Engineer: The target is the PRC-barrel domain-containing protein from Pseudohalioglobus lutimaris.

Target sequence: MYLMKKQQPVVTSITRARFPQKRKLLGLRGRQLGDVECCGIDLRSGEVKYIELTTPGQNIRIAWCRVGIDEPSGAFRLLGDAGYN

Starting antibody Fv, numbered sequentially along the heavy (H:) and light (L:) chains: VH: EVQLQESGPSLVKPSQTLSLTCSVTGDSITSHVWSWIRKFPGNKLEYMGYIDPKGGTEYHPSLKSRISITRDTSKNQYYLQLNSVTTEDTATYYCARADDGYWGQGTSVTVSS VL: DIVLTQSPATLSVTPGDSVSLSCRASQSVLFLIHWYQQKSHESPRLLIKYANQSLSGIPSRFSGSGSGTDFTLSINSVETEDFGMYFCQQVFSWPETFGGGTKLEIK

This is the structural model for those sequences.
């Protein structure tokens, strides 16, 4: 079996990119969770795959499917449920 | 210094409406999210709902048919109303400012005939 | 609803011991966990917000860690005033929920 014998080199098509402007990520009730300056873009599809959230304690990758736009402010908004509610 | 104080009856009969008041000093109730949280016998905590700076509310789904959270900004107070209570609503009720660690002292409410 | 499972239910220790309290979420809550202490006849006291953020007025022996589904509150060198109940709260998704608590008691 090809995969059982060896893995292909881990060369991802995902590239880290900076947004033109820093945005806040908002949580439930408009909580300001931190700043987003960077994302991961899949160069094969052109899709954003994740954002990088900067918090006081650590940087966190958040899957793009968990992210929406807060219409009034233009900030990113963390979607509450695991994507299906 | 922000302080919250619950007030209201300590005994309510089944089927009646429980009404509680939270009096807030040291902050405006239009500047933050304000919550009602209760602790049942046996140490189970339940986030009942909140009112936001715009006066919008959100309620725990299990309570949505019988709960109301309102406010009077001129008095700097917000309120809990829980209709059709049963003995299972016996708990200590807290008002709190969300995420900040400011809680009232709690008020014990018993629902009993 | 997101279920938070705290373990152990009771933890018996001698003052001076270092301990870890566990909170496990039924699905990822990222870093969106708060920790509270509640002593008998008192209101809950916020110890840690957002998994690991320290708060003014909270002794440095309290610290938090974890992300995703597994979270830990650590108490270095437990003091006599630390005995009581400890709760985690998820603030990721409505309804916000609390764990069942861990009782920290003197051995």
């Amino acid at each position: 079996m090809y995969l059982m014998k060896k893995q292909q080199p881990v060369v991802t098509s995902i590239t880290r990119a900076r947004f033109p402007q820093k945005r806040k990520l908002l949580g439930l009730r408009g909580r300001q969770l931190g700043d987003v300056e960077c994302c991961g873009i899949d160069l094969r599809s052109g899709e954003v795959k994740y954002i990088e959230l900067t918090t006081p304690g650590q940087n966190i990758r958040i899957a793009w499917c968990r992210v929406g736009i807060d219409e009034p402010s233009g900030a990113f908004r963390l979607l509450g449920d695991a994507g299906y509610n | 210094e922000v302080q919250l104080q619950e007030s209201g009856p300590s005994l309510v009969k089944p089927s009646q409406t429980l009404s509680l008041t939270c009096s807030v000093t040291g902050d405006s109730i239009t500047s933050h999210v304000w919550s009602w949280i209760r602790k049942f016998p046996g140490n189970k905590l339940e986030y009942m709902g909140y009112i936001d700076p715009k006066g919008g509310t959100e309620y725990h789904p299990s309570l949505k048919s019988r709960i109301s959270i309102t406010r009077d900004t001129s008095k700097n107070q917000y309120y809990l109303q829980l209709n059709s209570v049963t003995t299972e609503d016996t708990a200590t009720y807290y008002c709190a400012r969300a995420d900040d660690g400011y809680w009232g002292q709690g008020t014990s409410v018993t629902v009993s005939s | 609803d997101i279920v938070l499972t705290q373990s152990p239910a009771t933890l018996s220790v001698t003052p001076g011991d270092s301990v870890s309290l566990s909170c496990r979420a039924s699905q990822s809550v990222l870093f969106l966990i708060h920790w509270y202490q509640q002593k008998s006849h008192e209101s809950p006291r916020l110890l840690i917000k957002y998994a690991n953020q320290s708060l003014s007025g909270i002794p440095s022996r309290f610290s938090g860690s974890g992300s995703g589904t597994d979270f830990t509150l650590s108490i270095n060198s437990v003091e006599t005033e630390d005995f009581g109940m400890y709760f985690c709260q998820q603030v990721f998704s409505w309804p916000e929920t609390f764990g069942g608590g861990t009782k920290l008691e003197i051995k």

Analyst: Every structure and binding outcome here is a computed prediction, not a measurement.

Engineer: In which direction do H:H32R, H:E58H and L:L30I together push binding?

Analyst: Sharply upward, as predicted, making this the current lead. In CDR-L1, L:I30 keeps leucine's contacts with target I62 and L78 and adds I60, so its branched shape may suit that hydrophobic patch. Neither heavy-chain position holds the target before or after. Elsewhere, L:N52 gains a hydrogen bond to the target G57 backbone, while H:Y47 loses one to target R29. No single edit can take the credit.

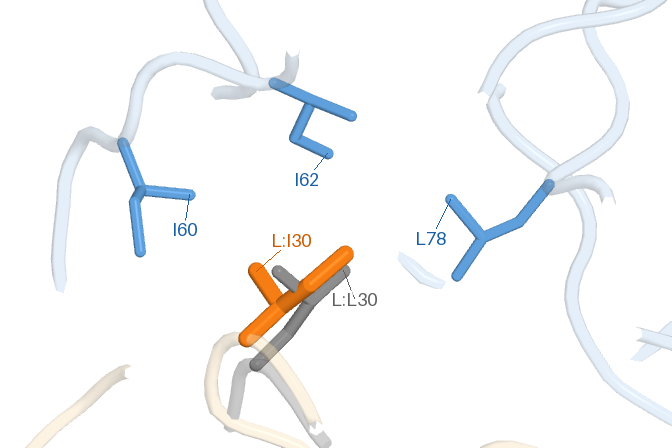
L:L30I beside target I60, I62 and L78, with the old side chain gray, the new one orange and target residues blue. Only one of the repeated predictions is pictured each time, with dashes for its possible hydrogen bonds; the discussion ignores those that don't recur across predictions.

Engineer: Comment on whether H:Y50F, L:L32M and L:F92S favor or disfavor binding.

Analyst: They strongly disfavor predicted binding. In the lead, these positions rest against target R29, L33 and L78, respectively. Serine gives up a large hydrophobic surface, a plausible cost, but the variant has no reliable placement, so its contacts are unknown.

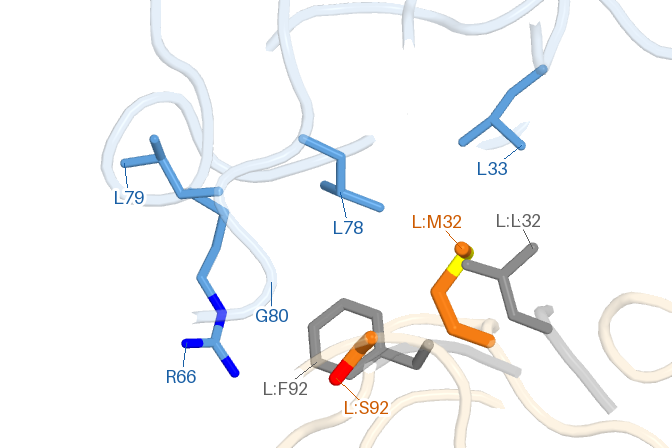
L:F92S and L:L32M with target L33, R66, L78, L79 and G80.

Engineer: Is combining H:Y50F, H:Y59D and H:D99V deleterious?

Analyst: Yes, severely in the prediction, and the binding geometry becomes uncertain. H:Y59 has no steady contact to lose, but H:D99 in CDR-H3 forms salt bridges with target R29 and R31, which valine cannot do. H:Y50F, which removes a hydroxyl, is shared with the previous variant and may also contribute.

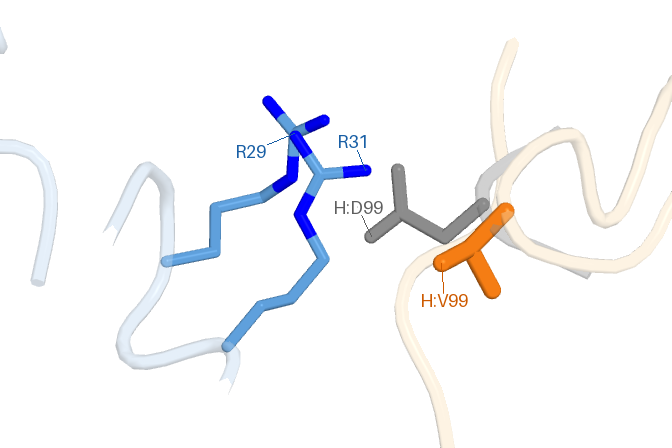
H:D99V near target R29 and R31, overlaid on the earlier design's pose.

Engineer: Is the variant with L:F31G, L:Y50G and L:F92Y a gain or a loss?

Analyst: A large predicted loss, with no dependable model of the complex. In the lead, L:F31 covers target L53, T55 and I60, and L:Y50 meets target L33. Glycines would leave that mostly hydrophobic surface bare, while L:Y92 would bring a hydroxyl near target L78.

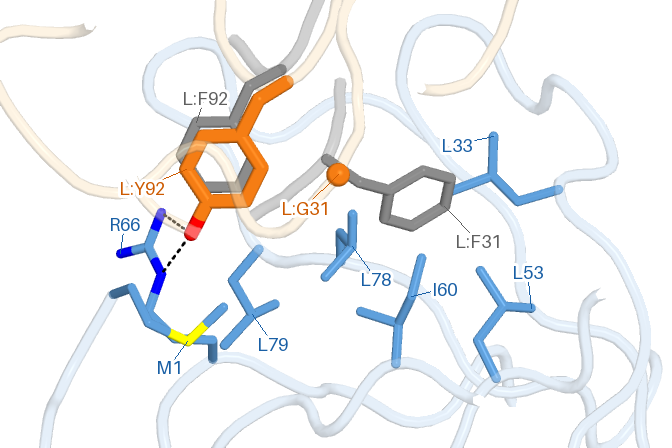
L:F92Y and L:F31G with target L33, L53, I60 and L78.

Engineer: Is the L:V91M, L:F92Q and L:W94F variant a stronger binder?

Analyst: No, it is predicted to be much weaker and has no convincing fit. In the lead's CDR-L3, the L:V91 backbone hydrogen-bonds to target R31, L:F92 touches target L78, and L:W94 only grazes the target. Polar glutamine may suit L78 poorly, though the edits cannot be separated.

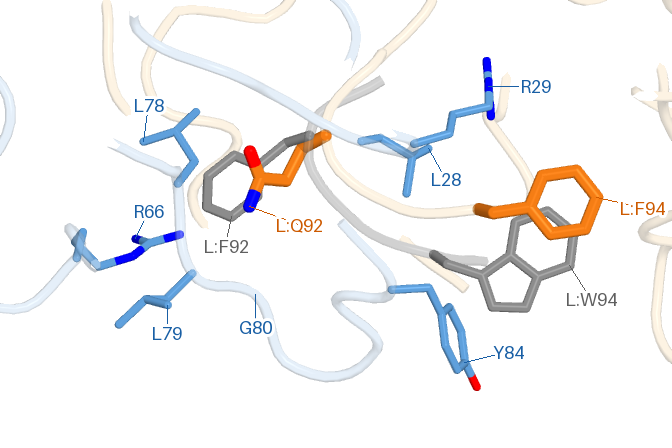
L:F92Q and L:W94F with target L28, R29, L78 and Y84.

Engineer: Which way do H:V33Y and H:A98D move binding?

Analyst: Upward in the prediction, and both enter the current lead. H:Y33 in CDR-H1 lies against target R29, as valine did, but offers an aromatic face, which suits arginine. H:A98 had no steady contact, whereas H:D98 forms salt bridges with target R29 and R31. H:D99 gives up its bridge to R29, so the charge pairing is partly redistributed, and L:I30 slips off target I60. Either edit could drive the gain.

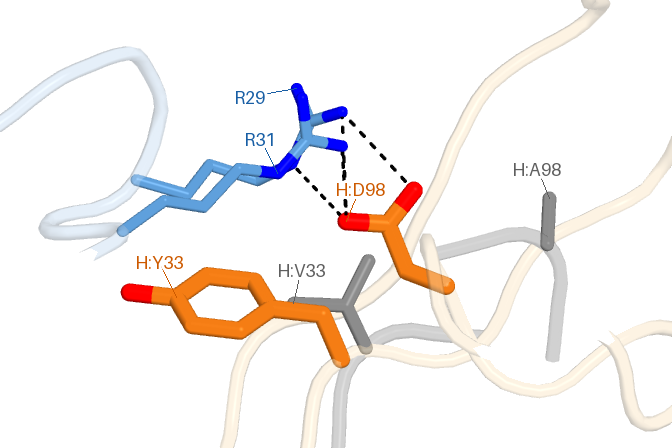
H:V33Y and H:A98D beside target R29 and R31.

Engineer: Do H:Y50Q, L:N52Q and L:W94M favor or disfavor binding?

Analyst: They heavily disfavor it in the model. H:Q50 hydrogen-bonds to target R29, and L:M94 adds target L28 and R29 to tryptophan's contact with Y84. However, the longer L:Q52 trades the target G57 backbone bond for contact with Q58, and L:E96 loses its salt bridge to target R31. Those losses may outweigh the additions.

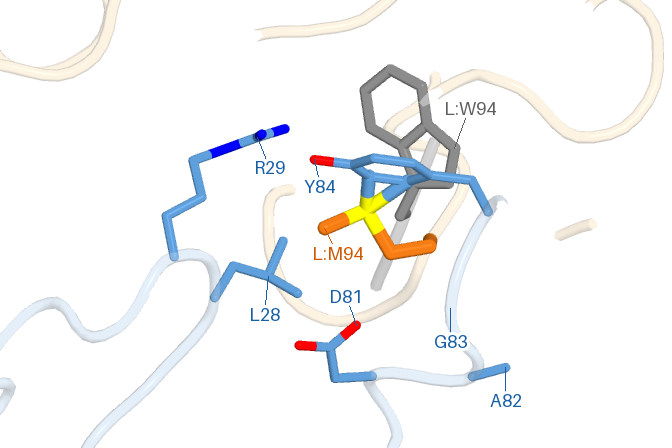
L:W94M with target L28, R29 and Y84.

Engineer: Are H:Y33I, L:Y50F and L:E96T deleterious?

Analyst: Yes, the predicted drop is large, and no trustworthy arrangement emerges. In the lead, L:E96 touches target L28 and pairs with R29 and R31, and threonine lacks its charge and reach. The other edits remove the ring beside target R29 and the hydroxyl from the tyrosine at target L33.

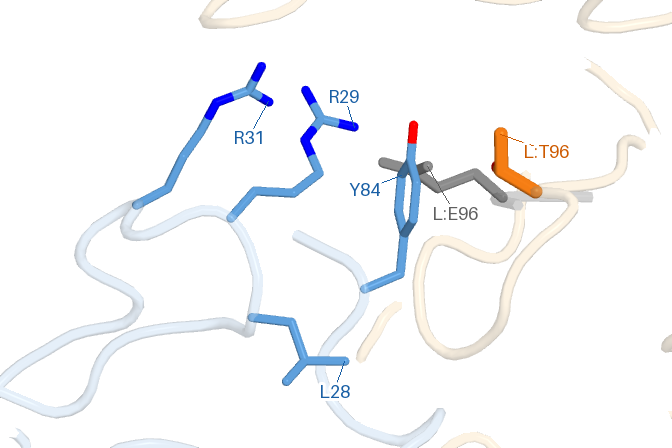
L:E96T with target L28, R29, R31 and Y84.

Engineer: Do L:N52K, L:P95Y and L:E96D amount to a gain or a loss?

Analyst: A large computed loss. The shorter L:D96 keeps the salt bridges to target R29 and R31 but no longer reaches L28. L:K52 moves from target G57 to Q58, losing the backbone bond. L:Y95 meets target Y84, where proline had no steady contact, but replacing proline may unsettle CDR-L3. Keeping the charge pairs is apparently not enough.

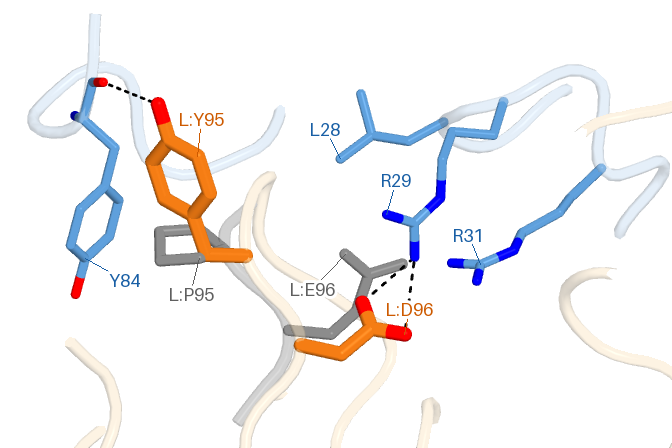
L:E96D and L:P95Y with target L28, R29, R31 and Y84.

Engineer: Does the L:F92L and L:W94I variant bind more strongly?

Analyst: No, it is expected to bind about as well, so the lead stays. L:L92 keeps target L78 but leaves G80, which L:S93 picks up. L:I94 keeps target Y84 and adds L28. Aliphatic side chains seem able to replace these rings, at least together.

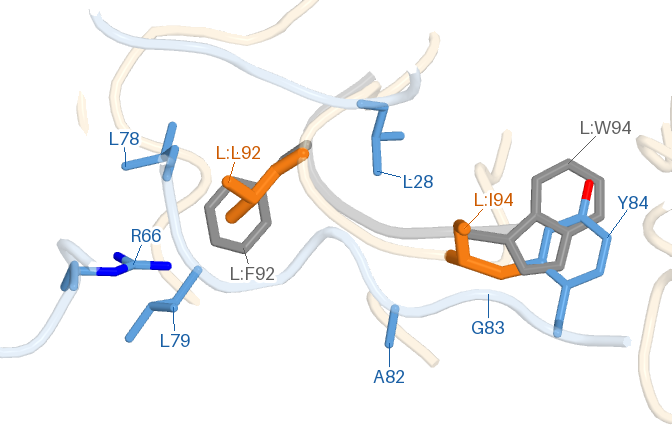
L:F92L and L:W94I with target L28, L78 and Y84.

Engineer: In which direction do H:Y50W, L:F31R and L:S93V push binding?

Analyst: Far downward, as modeled. H:W50 still meets target R29, and L:V93 contacts target G80 where serine met D81. L:R31 only brushes target I60, abandoning phenylalanine's hold on L53 and T55. The antibody shifts, and L:I30 leaves target L78 for I60. A charge probably suits this hydrophobic patch poorly.

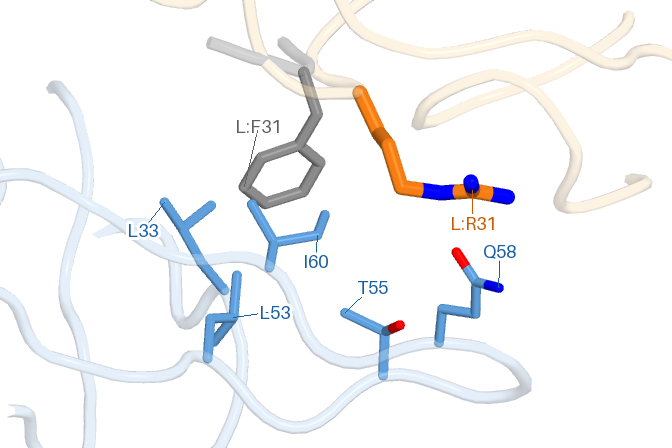
L:F31R with target L53, T55 and I60.

Engineer: Comment on whether H:Y33W, L:Q53E and L:P95L favor binding.

Analyst: They markedly disfavor predicted binding. H:W33 keeps target R29 and adds G30, L:E53 stays against target P56, and L:L95, like proline, has no steady contact. L:E96 loses target L28, while H:Y47 regains its bond to R29. These modest changes do not explain so large a drop.

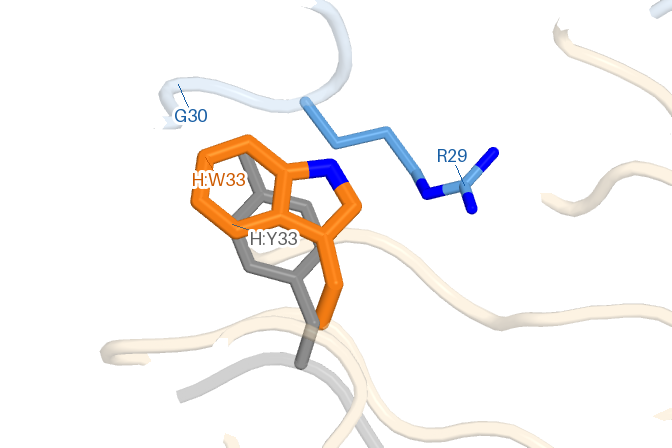
H:Y33W beside target R29 and G30.

Engineer: Is combining H:Y33L, H:Y50R and L:P95T deleterious?

Analyst: Yes, strongly by prediction, leaving the complex poorly defined. Both tyrosines contacting target R29 are gone, and H:R50 would put a positive charge near that arginine. Repulsion is plausible, but so is a loop change from losing L:P95.

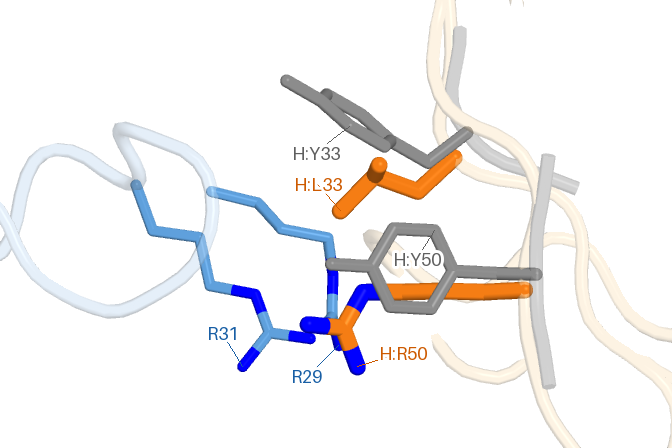
H:Y50R and H:Y33L near target R29 and R31, overlaid on the earlier design's pose.

Engineer: Are L:Q27Y, L:S54K and L:F92L a gain or a loss?

Analyst: A predicted gain, and all three join the current lead. L:Q27 only skimmed target D81, whereas L:Y27 lies against both R66 and D81. L:L92 keeps target L78 and G80 and adds a backbone hydrogen bond with N85. Position L:54 has no steady contact either way. Further hydrogen bonds link the L:S28 backbone to target R66 and H:Y50 to target R29, and L:I2 reaches D81. Since L:F92L appeared in a neutral variant, the tyrosine is a likely contributor, though it is not isolated.

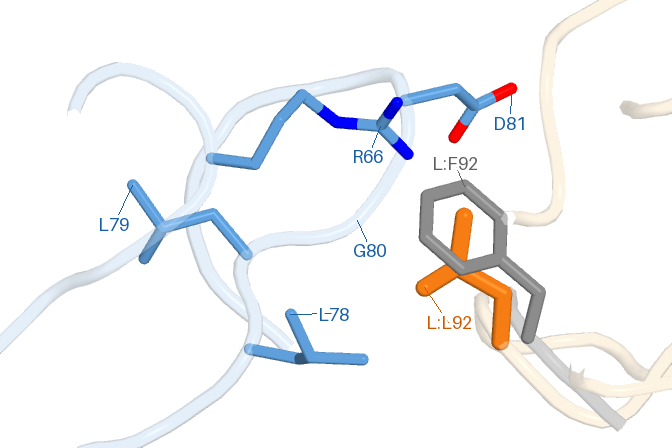
L:F92L with target R66, L78, L79, G80 and D81.

Engineer: Is the L:Y27E and L:Q53L variant a stronger binder?

Analyst: No, it is predicted to be weaker. L:L53 keeps glutamine's contacts with target P56 and G57. L:E27 loses target R66 and only grazes D81 and A82, perhaps repelled by the aspartate. L:I2 and L:S93 also lose their links to D81, and L:L32 leaves target L78.

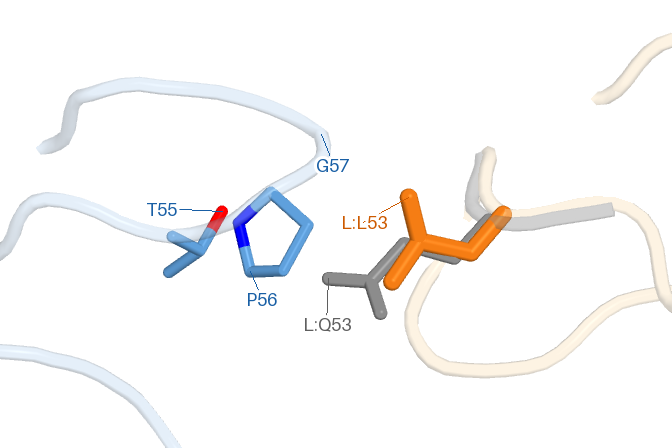
L:Q53L beside target T55, P56 and G57.

Engineer: Which design is best overall?

Analyst: The current lead, carrying H:H32R, H:V33Y, H:E58H, H:A98D, L:Q27Y, L:L30I, L:S54K and L:F92L. Its interface is confidently modeled, and its predicted binding far exceeds the start's.

Its sequence is: VH: EVQLQESGPSLVKPSQTLSLTCSVTGDSITSRYWSWIRKFPGNKLEYMGYIDPKGGTHYHPSLKSRISITRDTSKNQYYLQLNSVTTEDTATYYCARDDDGYWGQGTSVTVSS VL: DIVLTQSPATLSVTPGDSVSLSCRASYSVIFLIHWYQQKSHESPRLLIKYANQKLSGIPSRFSGSGSGTDFTLSINSVETEDFGMYFCQQVLSWPETFGGGTKLEIK

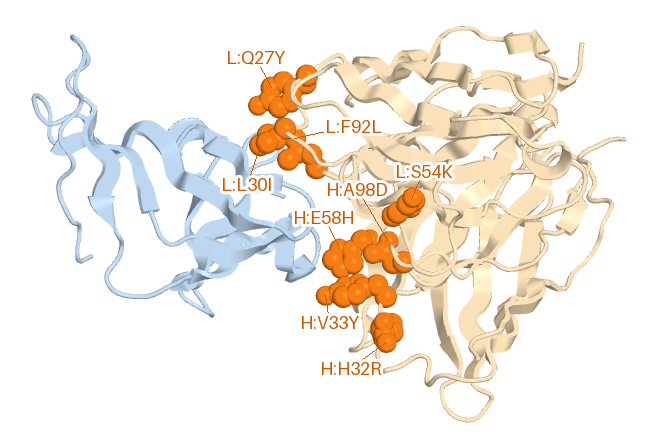
The whole final complex, with the target pale blue, the binder pale orange and side chains differing from the start as orange spheres.

Engineer: What does this target want from a binder?

Analyst: The predictions favor acids at H:98, H:99 and L:96 around target R29 and R31, with glutamate at L:96 also reaching L28, and tyrosines at H:33 and H:50 against R29. They favor hydrophobic L:I30, L:F31, L:L32 and L:L92, along with L:Y50, over target L33, L53, I60, I62 and L78. At the edges, they favor L:N52 bonding to the target G57 backbone and L:Y27 against target R66 and D81.

They argue against removing those acids, putting glycine or a charge at L:31, placing polar groups at L:92, lengthening L:52, or replacing H:Y50 or L:P95. Each warning comes from combined edits, so the cost of any one change remains an inference.